The target was a bacterial amylase, or possibly a single domain of it.

Target sequence: TPSASGLTKVATVSAASSLIGEGFMAQCDNPTIEGDGPIGKTLYVVGDFADASWKQKPHRAYRYVGENTYQAVVDEKAGAFRMQYASKDWSPQFTADGLELTPGKTASLKRGGYGQDTAVTLPEAGQYVWSLKFTDSGDPEQIMVSKCPLEHHHHHH

Starting minibinder: MEELRRKIRELLERNRDKLSPEEREEVLRDMLEFAKDPSNYRKVMAIVEEPAHNLEALINIREGYLAQ

Folding the sequences together gives this model.
């Protein structure tokens, strides 16, 4: 009778925050890169956020950060929101392919929407980065929202 | 709904040189139907309240709505 291979591993407590994603799209300090990238219009995080009410607000404008990626860093309240990604004239517009976005997790991005909102729940207030990634030809690829790590160091100057 | 209808009519009237009377009525009809969904209502209201790009946005939303 072979020895059972049922080593029971002690559960390892993970220190990783489930609201903070991984990789370039989760970085909140990427510098803006000059130029438009693959998308030639300014896109905005629009939705039923209290400070936006579905309007394209300047503080919600995506900026190009390289690697066919656009980011907007926004101070958000906790809550459940309905949202999309759109230019001022709503062409182009985008939504999550599954119509849902979980903080810290990558989702597929799709063109269109036209009444198909992405649902997202932000369980904590704080600073978040909203990220969109496209192919070189400007086709939608990926989205993420990720909470930004807090920096509580006070710099004395 | 009555407030949205009024705002769309005002927008279309301000732009009467860009759309025929028939086109304006079609846009109004289609956008009011689209706005029966409360989330869409809020989107169309936001569009018509912004002075810049509002006709373009309304047309683009309508075209996408009709295409699906």
């Amino acid at each position: 009778t072979p020895s059972a291979s049922g080593l029971t591993k002690v559960a390892t407590v993970s220190a990783a925050s489930s609201l903070i994603g991984e990789g370039f799209m989760a970085q909140c300090d990427n510098p803006t890169i000059e130029g438009d990238g693959p998308i030639g219009k300014t896109l905005y995080v629009v939705g039923d956020f209290a400070d936006a009410s579905w309007k394209q607000k300047p503080h919600r404008a995506y900026r190009y950060v390289g690697e066919n990626t656009y980011q907007a860093v926004v101070d958000e309240k906790a809550g459940a929101f309905r949202m999309q990604y759109a230019s001022k004239d709503w062409s182009p517009q985008f939504t999550a392919d599954g119509l849902e976005l979980t903080p810290g997790k990558t989702a597929s991005l799709k063109r269109g929407g036209y009444g198909q909102d992405t649902a997202v729940t932000l369980p904590e207030a704080g600073q978040y980065v909203w990220s969109l990634k496209f192919t070189d030809s400007g086709d939608p690829e990926q989205i993420m929202v990720s909470k930004c790590p807090l920096e509580h160091h006070h710099h004395h100057h | 709904m009555e407030e949205l209808r009024r705002k769309i009519r005002e927008l279309l009237e301000r732009n009467r040189d860009k759309l025929s009377p028939e086109e304006r009525e079609e846009v109004l009809r289609d956008m009011l139907e689209f706005a029966k969904d409360p989330s869409n209502y809020r989107k169309v209201m936001a569009i018509v309240e912004e002075p810049a790009h509002n006709l373009e946005a309304l047309i683009n939303i309508r075209e996408g709505y009709l295409a699906q």

Every complex here was modelled, and every binding outcome is a prediction from those models, not a measurement.

We began with the starting design as the reference. Round one changed the binder's lysine 43 to leucine, and the variant was predicted to underperform the reference by a wide margin. Lys43, in helix 3, had rested against the target's Trp54, hydrogen-bonded to its Gln84 and formed a salt bridge with its Asp117. With leucine, the model could not place the binder reliably. Leucine offers a greasy surface but no charged tip, so the lost polar pairings were a likely cause.

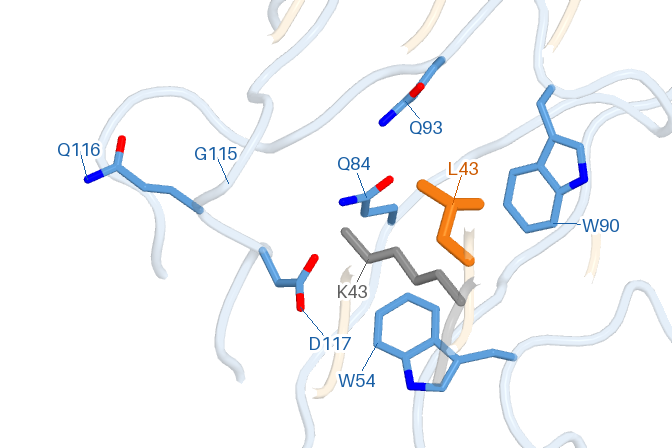
Lysine 43 to leucine near the target's Trp54, Gln84 and Asp117, with the old side chain gray, the new one orange and target residues blue. The close-ups each come from a single predicted structure, whose polar contacts are dashed; the discussion ignores those that don't recur across predictions.

Round two swapped arginine 6 to glutamate, arginine 42 to glutamate, isoleucine 61 to leucine and glycine 64 to serine. Against the reference, predicted affinity fell sharply. Position 6, in helix 1, stayed clear of the target, and Leu61, in helix 4, kept the contact with the target's Trp90. Glu42, in helix 3, turned a glancing touch into packing and a hydrogen bond with the target's Trp54. Ser64 hydrogen-bonded to the backbone of the target's Tyr114, and the binder's Tyr65 settled against that residue. Meanwhile, the binder's Phe34 lost the target's Gly115, and Lys43 lost its bond to Gln84. This mix of gains and losses did not explain so large a drop.

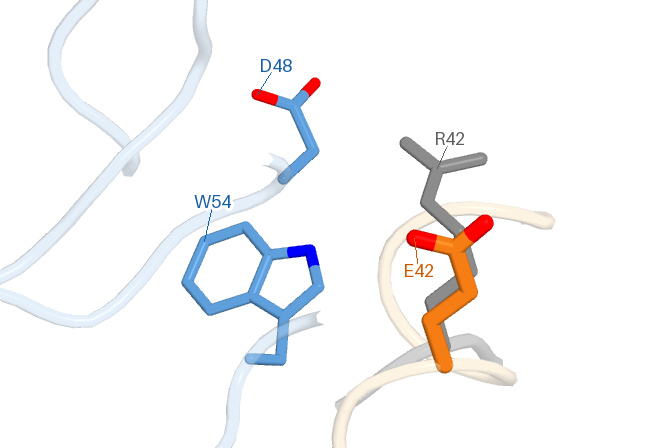
Arginine 42 to glutamate, beside the target's Asp48 and Trp54.

Round three grafted on alanine 46 to aspartate, isoleucine 47 to leucine, glutamate 50 to glutamine and histidine 53 to lysine, and the modelled grip loosened greatly. In helix 3, Ala46 had lain against the target's Trp54 and Lys55, and Ile47 against its Trp90. In the following loop, Glu50 had grazed the target's Lys55, while His53 leaned on its Lys88 and Asp89. No dependable pose emerged. Pressing a carboxylate against a tryptophan ring may have been costly, but no swap could be singled out.

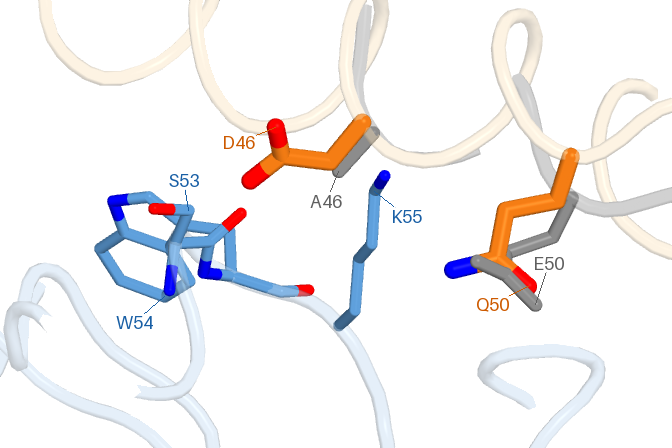
Alanine 46 to aspartate and glutamate 50 to glutamine, laid onto the earlier pose near the target's Trp54 and Lys55.

In round four, glutamate 49 to alanine with glutamate 56 to asparagine was expected to weaken the complex severely. Glu49, in helix 3, had formed a salt bridge with the target's Lys55, whereas Glu56, in helix 4, only brushed its Asp89. The variant's position on the target was uncertain. Since alanine cannot pair with a lysine's charge, the missing bridge was the more obvious suspect.

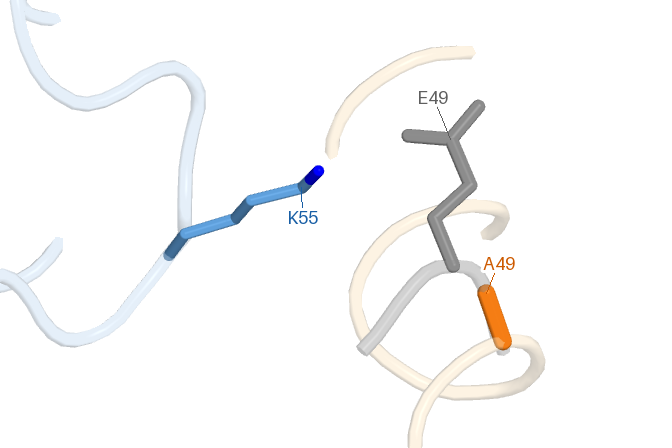
Glutamate 49 to alanine, next to the target's Lys55.

Round five tried lysine 43 to valine, which presumably made the binder far inferior to the reference. Again the model found no convincing arrangement. Like leucine, valine lacks the amine that had engaged the target's Gln84 and Asp117, and it is shorter still. Hydrophobic character alone seemed insufficient here.

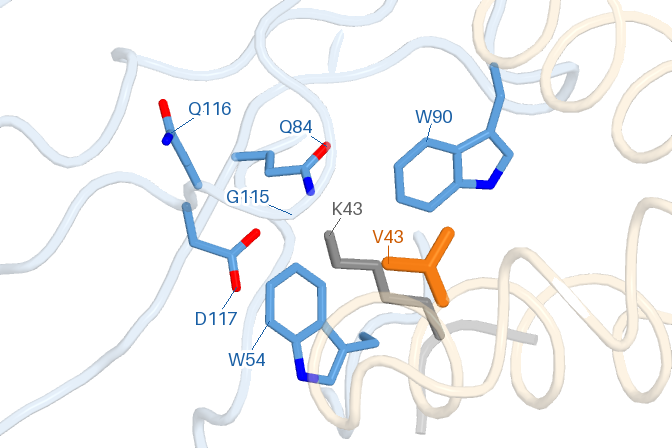
Lysine 43 to valine, among the target's Trp54, Gln84, Trp90 and Asp117.

For round six we assessed phenylalanine 34 to tyrosine with lysine 43 to tyrosine, and the prediction fell far short of the reference. Phe34, in helix 2, had nestled against the target's Tyr114 and Gly115. With no trustworthy pose, the effect of its added hydroxyl was unknown. Tyrosine at 43 could donate a hydrogen bond but offered the target's Asp117 no positive charge, which fitted the earlier swaps there.

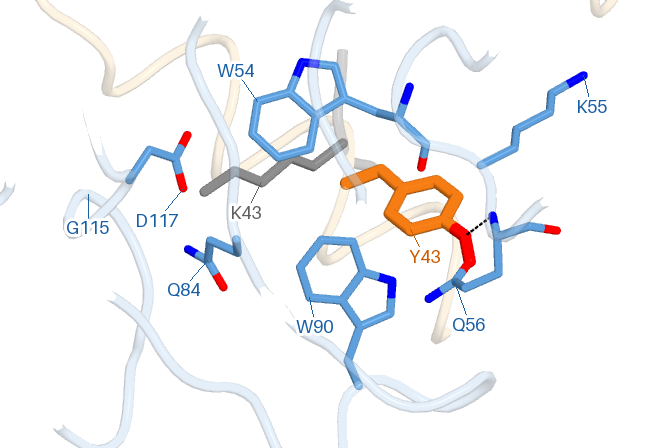
Lysine 43 to tyrosine, with the target's Trp54, Gln84, Trp90 and Asp117.

Round seven changed asparagine 40 to histidine and glycine 64 to phenylalanine, and computed affinity dropped far below the baseline. Asn40, in helix 3, had only skimmed the target's Gly115, and Gly64, in helix 4, its Tyr114. The variant could not be positioned with confidence. Both swaps added rings beside the same target loop, so crowding was plausible, though unproven.

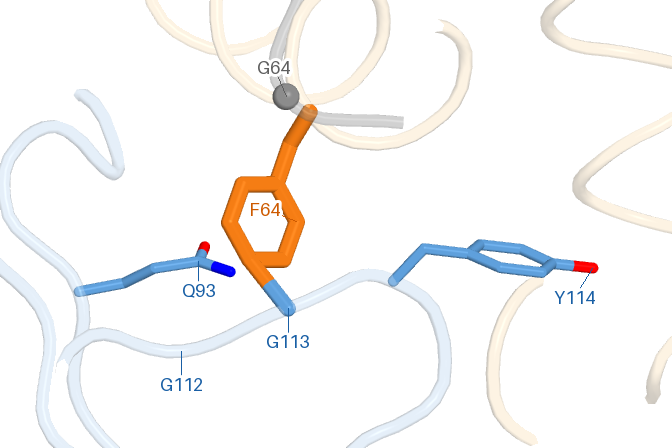
Glycine 64 to phenylalanine, near the target's Gly113 and Tyr114.

Round eight put glycine 64 to serine onto the reference by itself, and the predicted hold became much looser. Serine sat against the target's Tyr114, which glycine had hardly reached, while the binder's Lys43 lost its hydrogen bond to the target's Gln84. Those modest shifts did not account for the size of the effect. Still, this swap alone could have spoiled round two, and perhaps even a small side chain here disturbed how helix 4 sat.

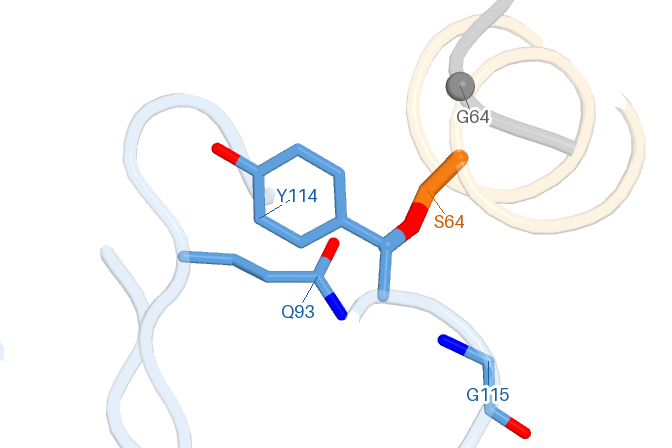
Glycine 64 to serine, beside the target's Gln93, Tyr114 and Gly115.

In round nine, lysine 43 to asparagine and glutamate 50 to histidine were expected to leave the complex much weaker. The model settled on no clear binding mode. Asparagine is polar but short and neutral, so it probably could not replace lysine's link to the target's Asp117. Histidine also removed a negative charge near the target's Lys55, and the two effects could not be separated.

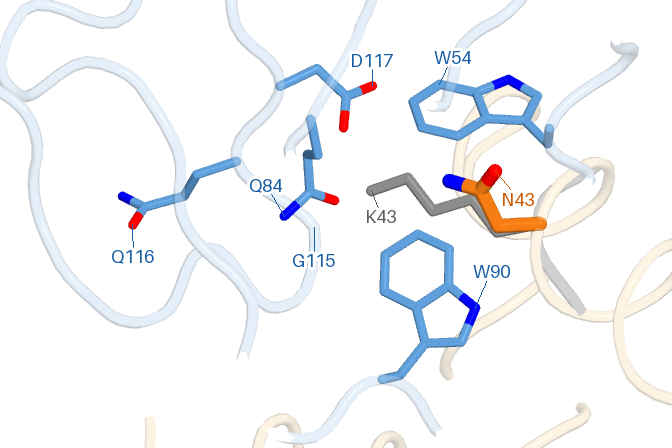
Lysine 43 to asparagine, laid onto the earlier pose near the target's Trp54, Gln84 and Asp117.

Round ten combined phenylalanine 34 to serine, serine 39 to valine, histidine 53 to phenylalanine and glycine 64 to asparagine, presumably making a far poorer binder than the reference. No pose was reliable, and there were several suspects. Position 34 gave up the ring that had met the target's Tyr114. Position 39, in helix 3, lost the hydroxyl that had bonded to the target's Asp117. Position 53 became more hydrophobic beside charged target residues, and position 64 again acquired a side chain.

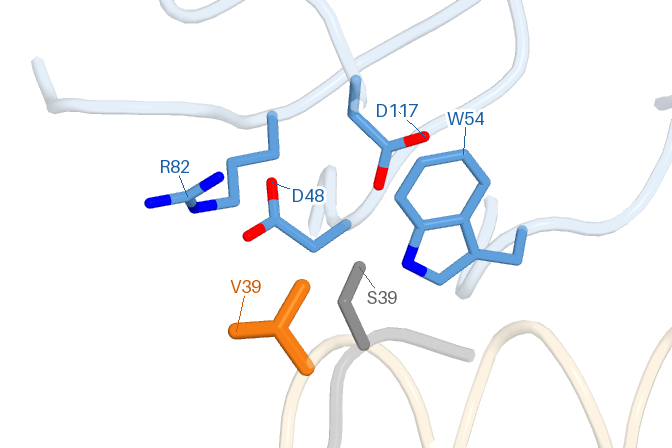
Serine 39 to valine, near the target's Trp54, Arg82 and Asp117.

In round eleven we assessed alanine 52 to glutamate, and the binder was predicted to outperform the reference. Ala52, in the loop between helices 3 and 4, had made no lasting contact. Glutamate just reached the target's Lys88, suggesting a favorable charge attraction without a settled salt bridge. The binder's Lys43 lost its hydrogen bond to the target's Gln84 here too, so that bond appeared dispensable. This variant became the reference.

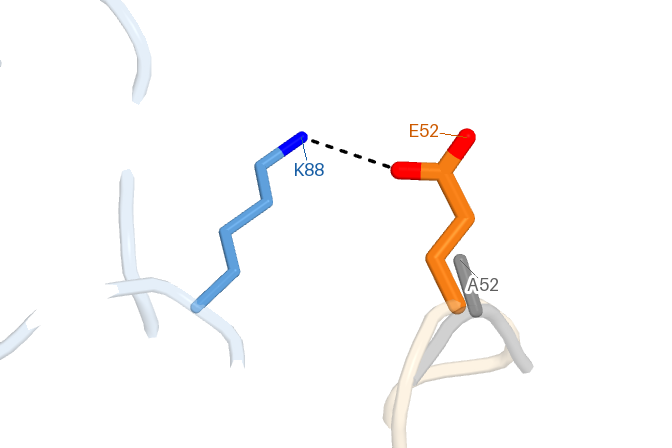
Alanine 52 to glutamate, near the target's Lys88.

With that new baseline, round twelve swapped histidine 53 to aspartate and glutamate 56 to glutamine, and predicted affinity rose. Asp53 gave up histidine's contacts with the target's Lys88 and Asp89, while Gln56 now lay against Asp89. The binder's Arg42 also came to rest on the target's Trp54, and its Ala57 slipped off Trp90. Glutamine may have relieved repulsion from Asp89, and aspartate may have suited the nearby Lys88, but neither was tested alone. Both were carried forward.

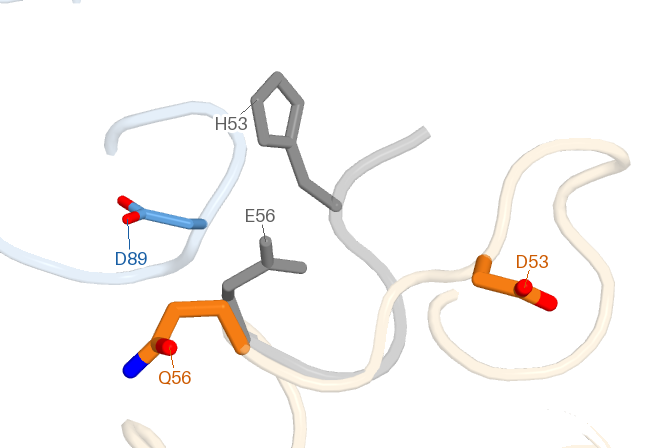
Histidine 53 to aspartate and glutamate 56 to glutamine near the target's Asp89, with the old binder laid onto the new pose.

Round thirteen grafted lysine 43 to valine onto the updated reference, and the modelled grip slackened drastically. This time there was a pose to inspect. Valine kept lysine's packing against the target's Trp54 and Trp90, but lost the salt bridge to Asp117 and a hydrogen bond that lysine had been making to the Tyr114 backbone. That pointed to the charged tip as what every replacement at 43 had lacked.

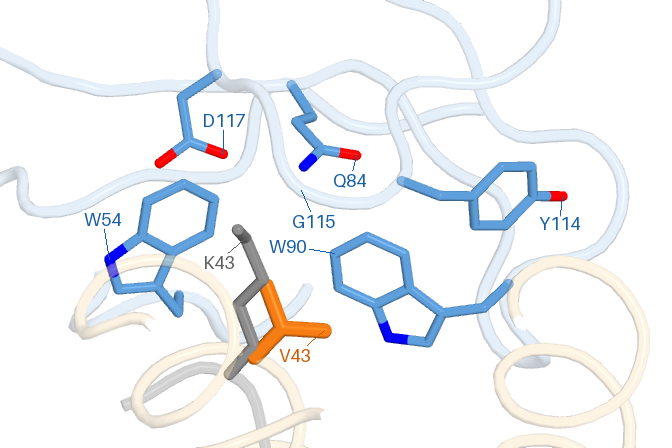
Lysine 43 to valine, with the target's Trp54, Trp90, Tyr114 and Asp117.

In round fourteen, glutamate 23 to lysine, glutamate 50 to aspartate, isoleucine 59 to valine and arginine 62 to serine were together expected to strengthen the complex. Position 23 in helix 2 and positions 59 and 62 in helix 4 had no sustained target contact before or after. In the loop, where Glu50 had grazed the target's Lys55, the shorter Asp50 formed a salt bridge with its Lys88. The binder's Asn54 also gained a hydrogen bond to the Lys88 backbone. A better-anchored loop was the natural reading, although the distant swaps might have contributed. All four entered the reference.

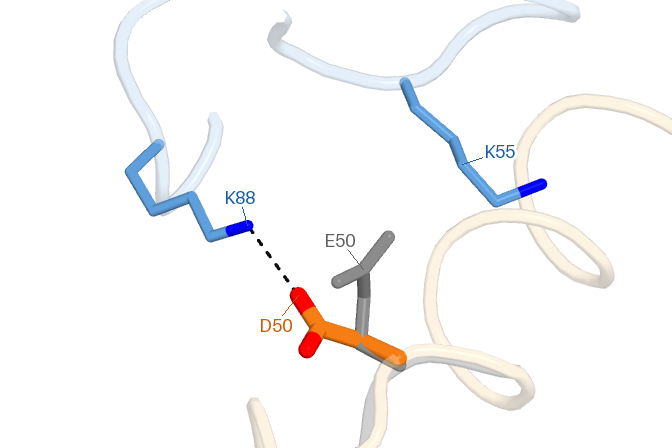
Glutamate 50 to aspartate, with the target's Lys55 and Lys88.

Round fifteen changed asparagine 60 to arginine, which presumably left the binder much worse at holding the target than the reference. Asn60, in helix 4, had hydrogen-bonded to the backbone of the target's Asp89 and rested on its Ser91. With arginine, the model gave no credible placement. An acidic neighbor might seem to invite arginine, but this bond was to the backbone and probably depended on a compact amide at the right distance.

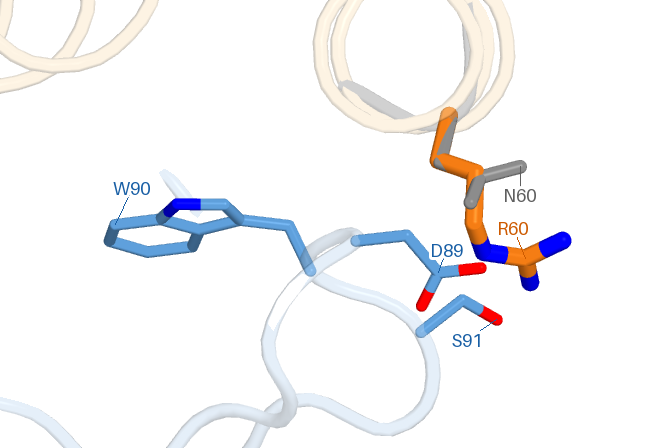
Asparagine 60 to arginine, laid onto the earlier pose beside the target's Asp89, Trp90 and Ser91.

For round sixteen we assessed alanine 46 to methionine, glutamate 49 to lysine, isoleucine 61 to phenylalanine and tyrosine 65 to phenylalanine, and the prediction trailed the reference badly. Met46 lay against the target's Lys55, whereas alanine had sat on its Trp54. Lys49 lost the salt bridge to Lys55, and the binder's Asn54 lost its bond to the target's Lys88 backbone. Phe61 kept the contacts with the target's Trp90 and Tyr114, and position 65 still only brushed Tyr114. The charge reversal was a likely contributor, echoing round four, but it was not isolated.

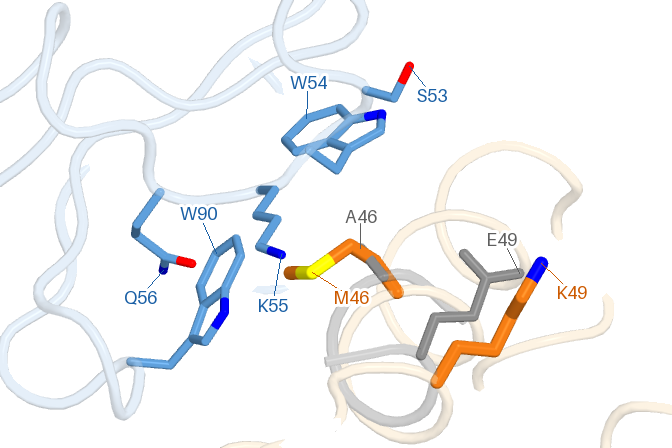
Alanine 46 to methionine and glutamate 49 to lysine, near the target's Trp54 and Lys55.

The best design was therefore the one from round fourteen, which also carried the swaps from rounds eleven and twelve. It was predicted to bind far better than the start, with a confidently modelled interface.

Final minibinder: MEELRRKIRELLERNRDKLSPEKREEVLRDMLEFAKDPSNYRKVMAIVEDPEDNLQALVNISEGYLAQ

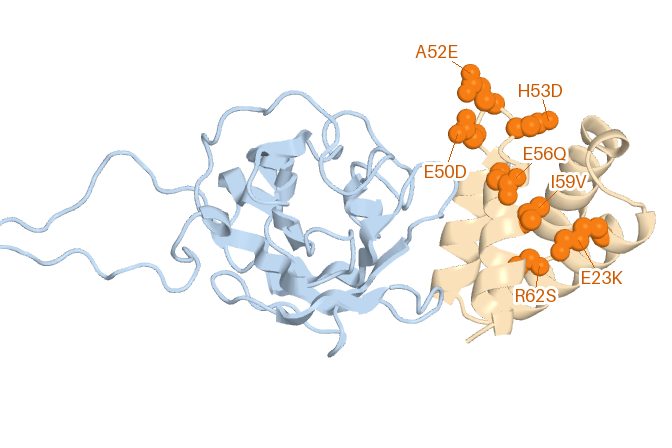
The whole final complex, with the target pale blue, the binder pale orange and the side chains that differ from the start as orange spheres.

So what did this target want? Most clearly, the predictions favored lysine at binder position 43, lying against the target's Trp54 and Trp90 and pairing its charge with Asp117. They favored a compact amide at 60 for the target's Asp89 backbone, and glycine at 64 beside its Tyr114. On less direct evidence, they favored keeping the binder's nonpolar contacts: Phe34 on Tyr114, a small Ala46 on Trp54, Ile47 and Ile61 on Trp90, and Ala57 beside Asp89. The same went for the Ser39 hydroxyl that bonded to the target's Asp117.

The predicted gains centered on the binder's loop after helix 3 and the start of helix 4. There the models favored acidic residues at 50, 52 and 53 around the target's Lys88, alongside a retained Glu49 for its Lys55. They also favored the binder's Asn54 bonding to the Lys88 backbone and a neutral Gln56 against the target's Asp89. They argued against an uncharged residue at 43, arginine at 60, added bulk at 64 and, more tentatively, enlarging 46 or giving up the negative charge at 49.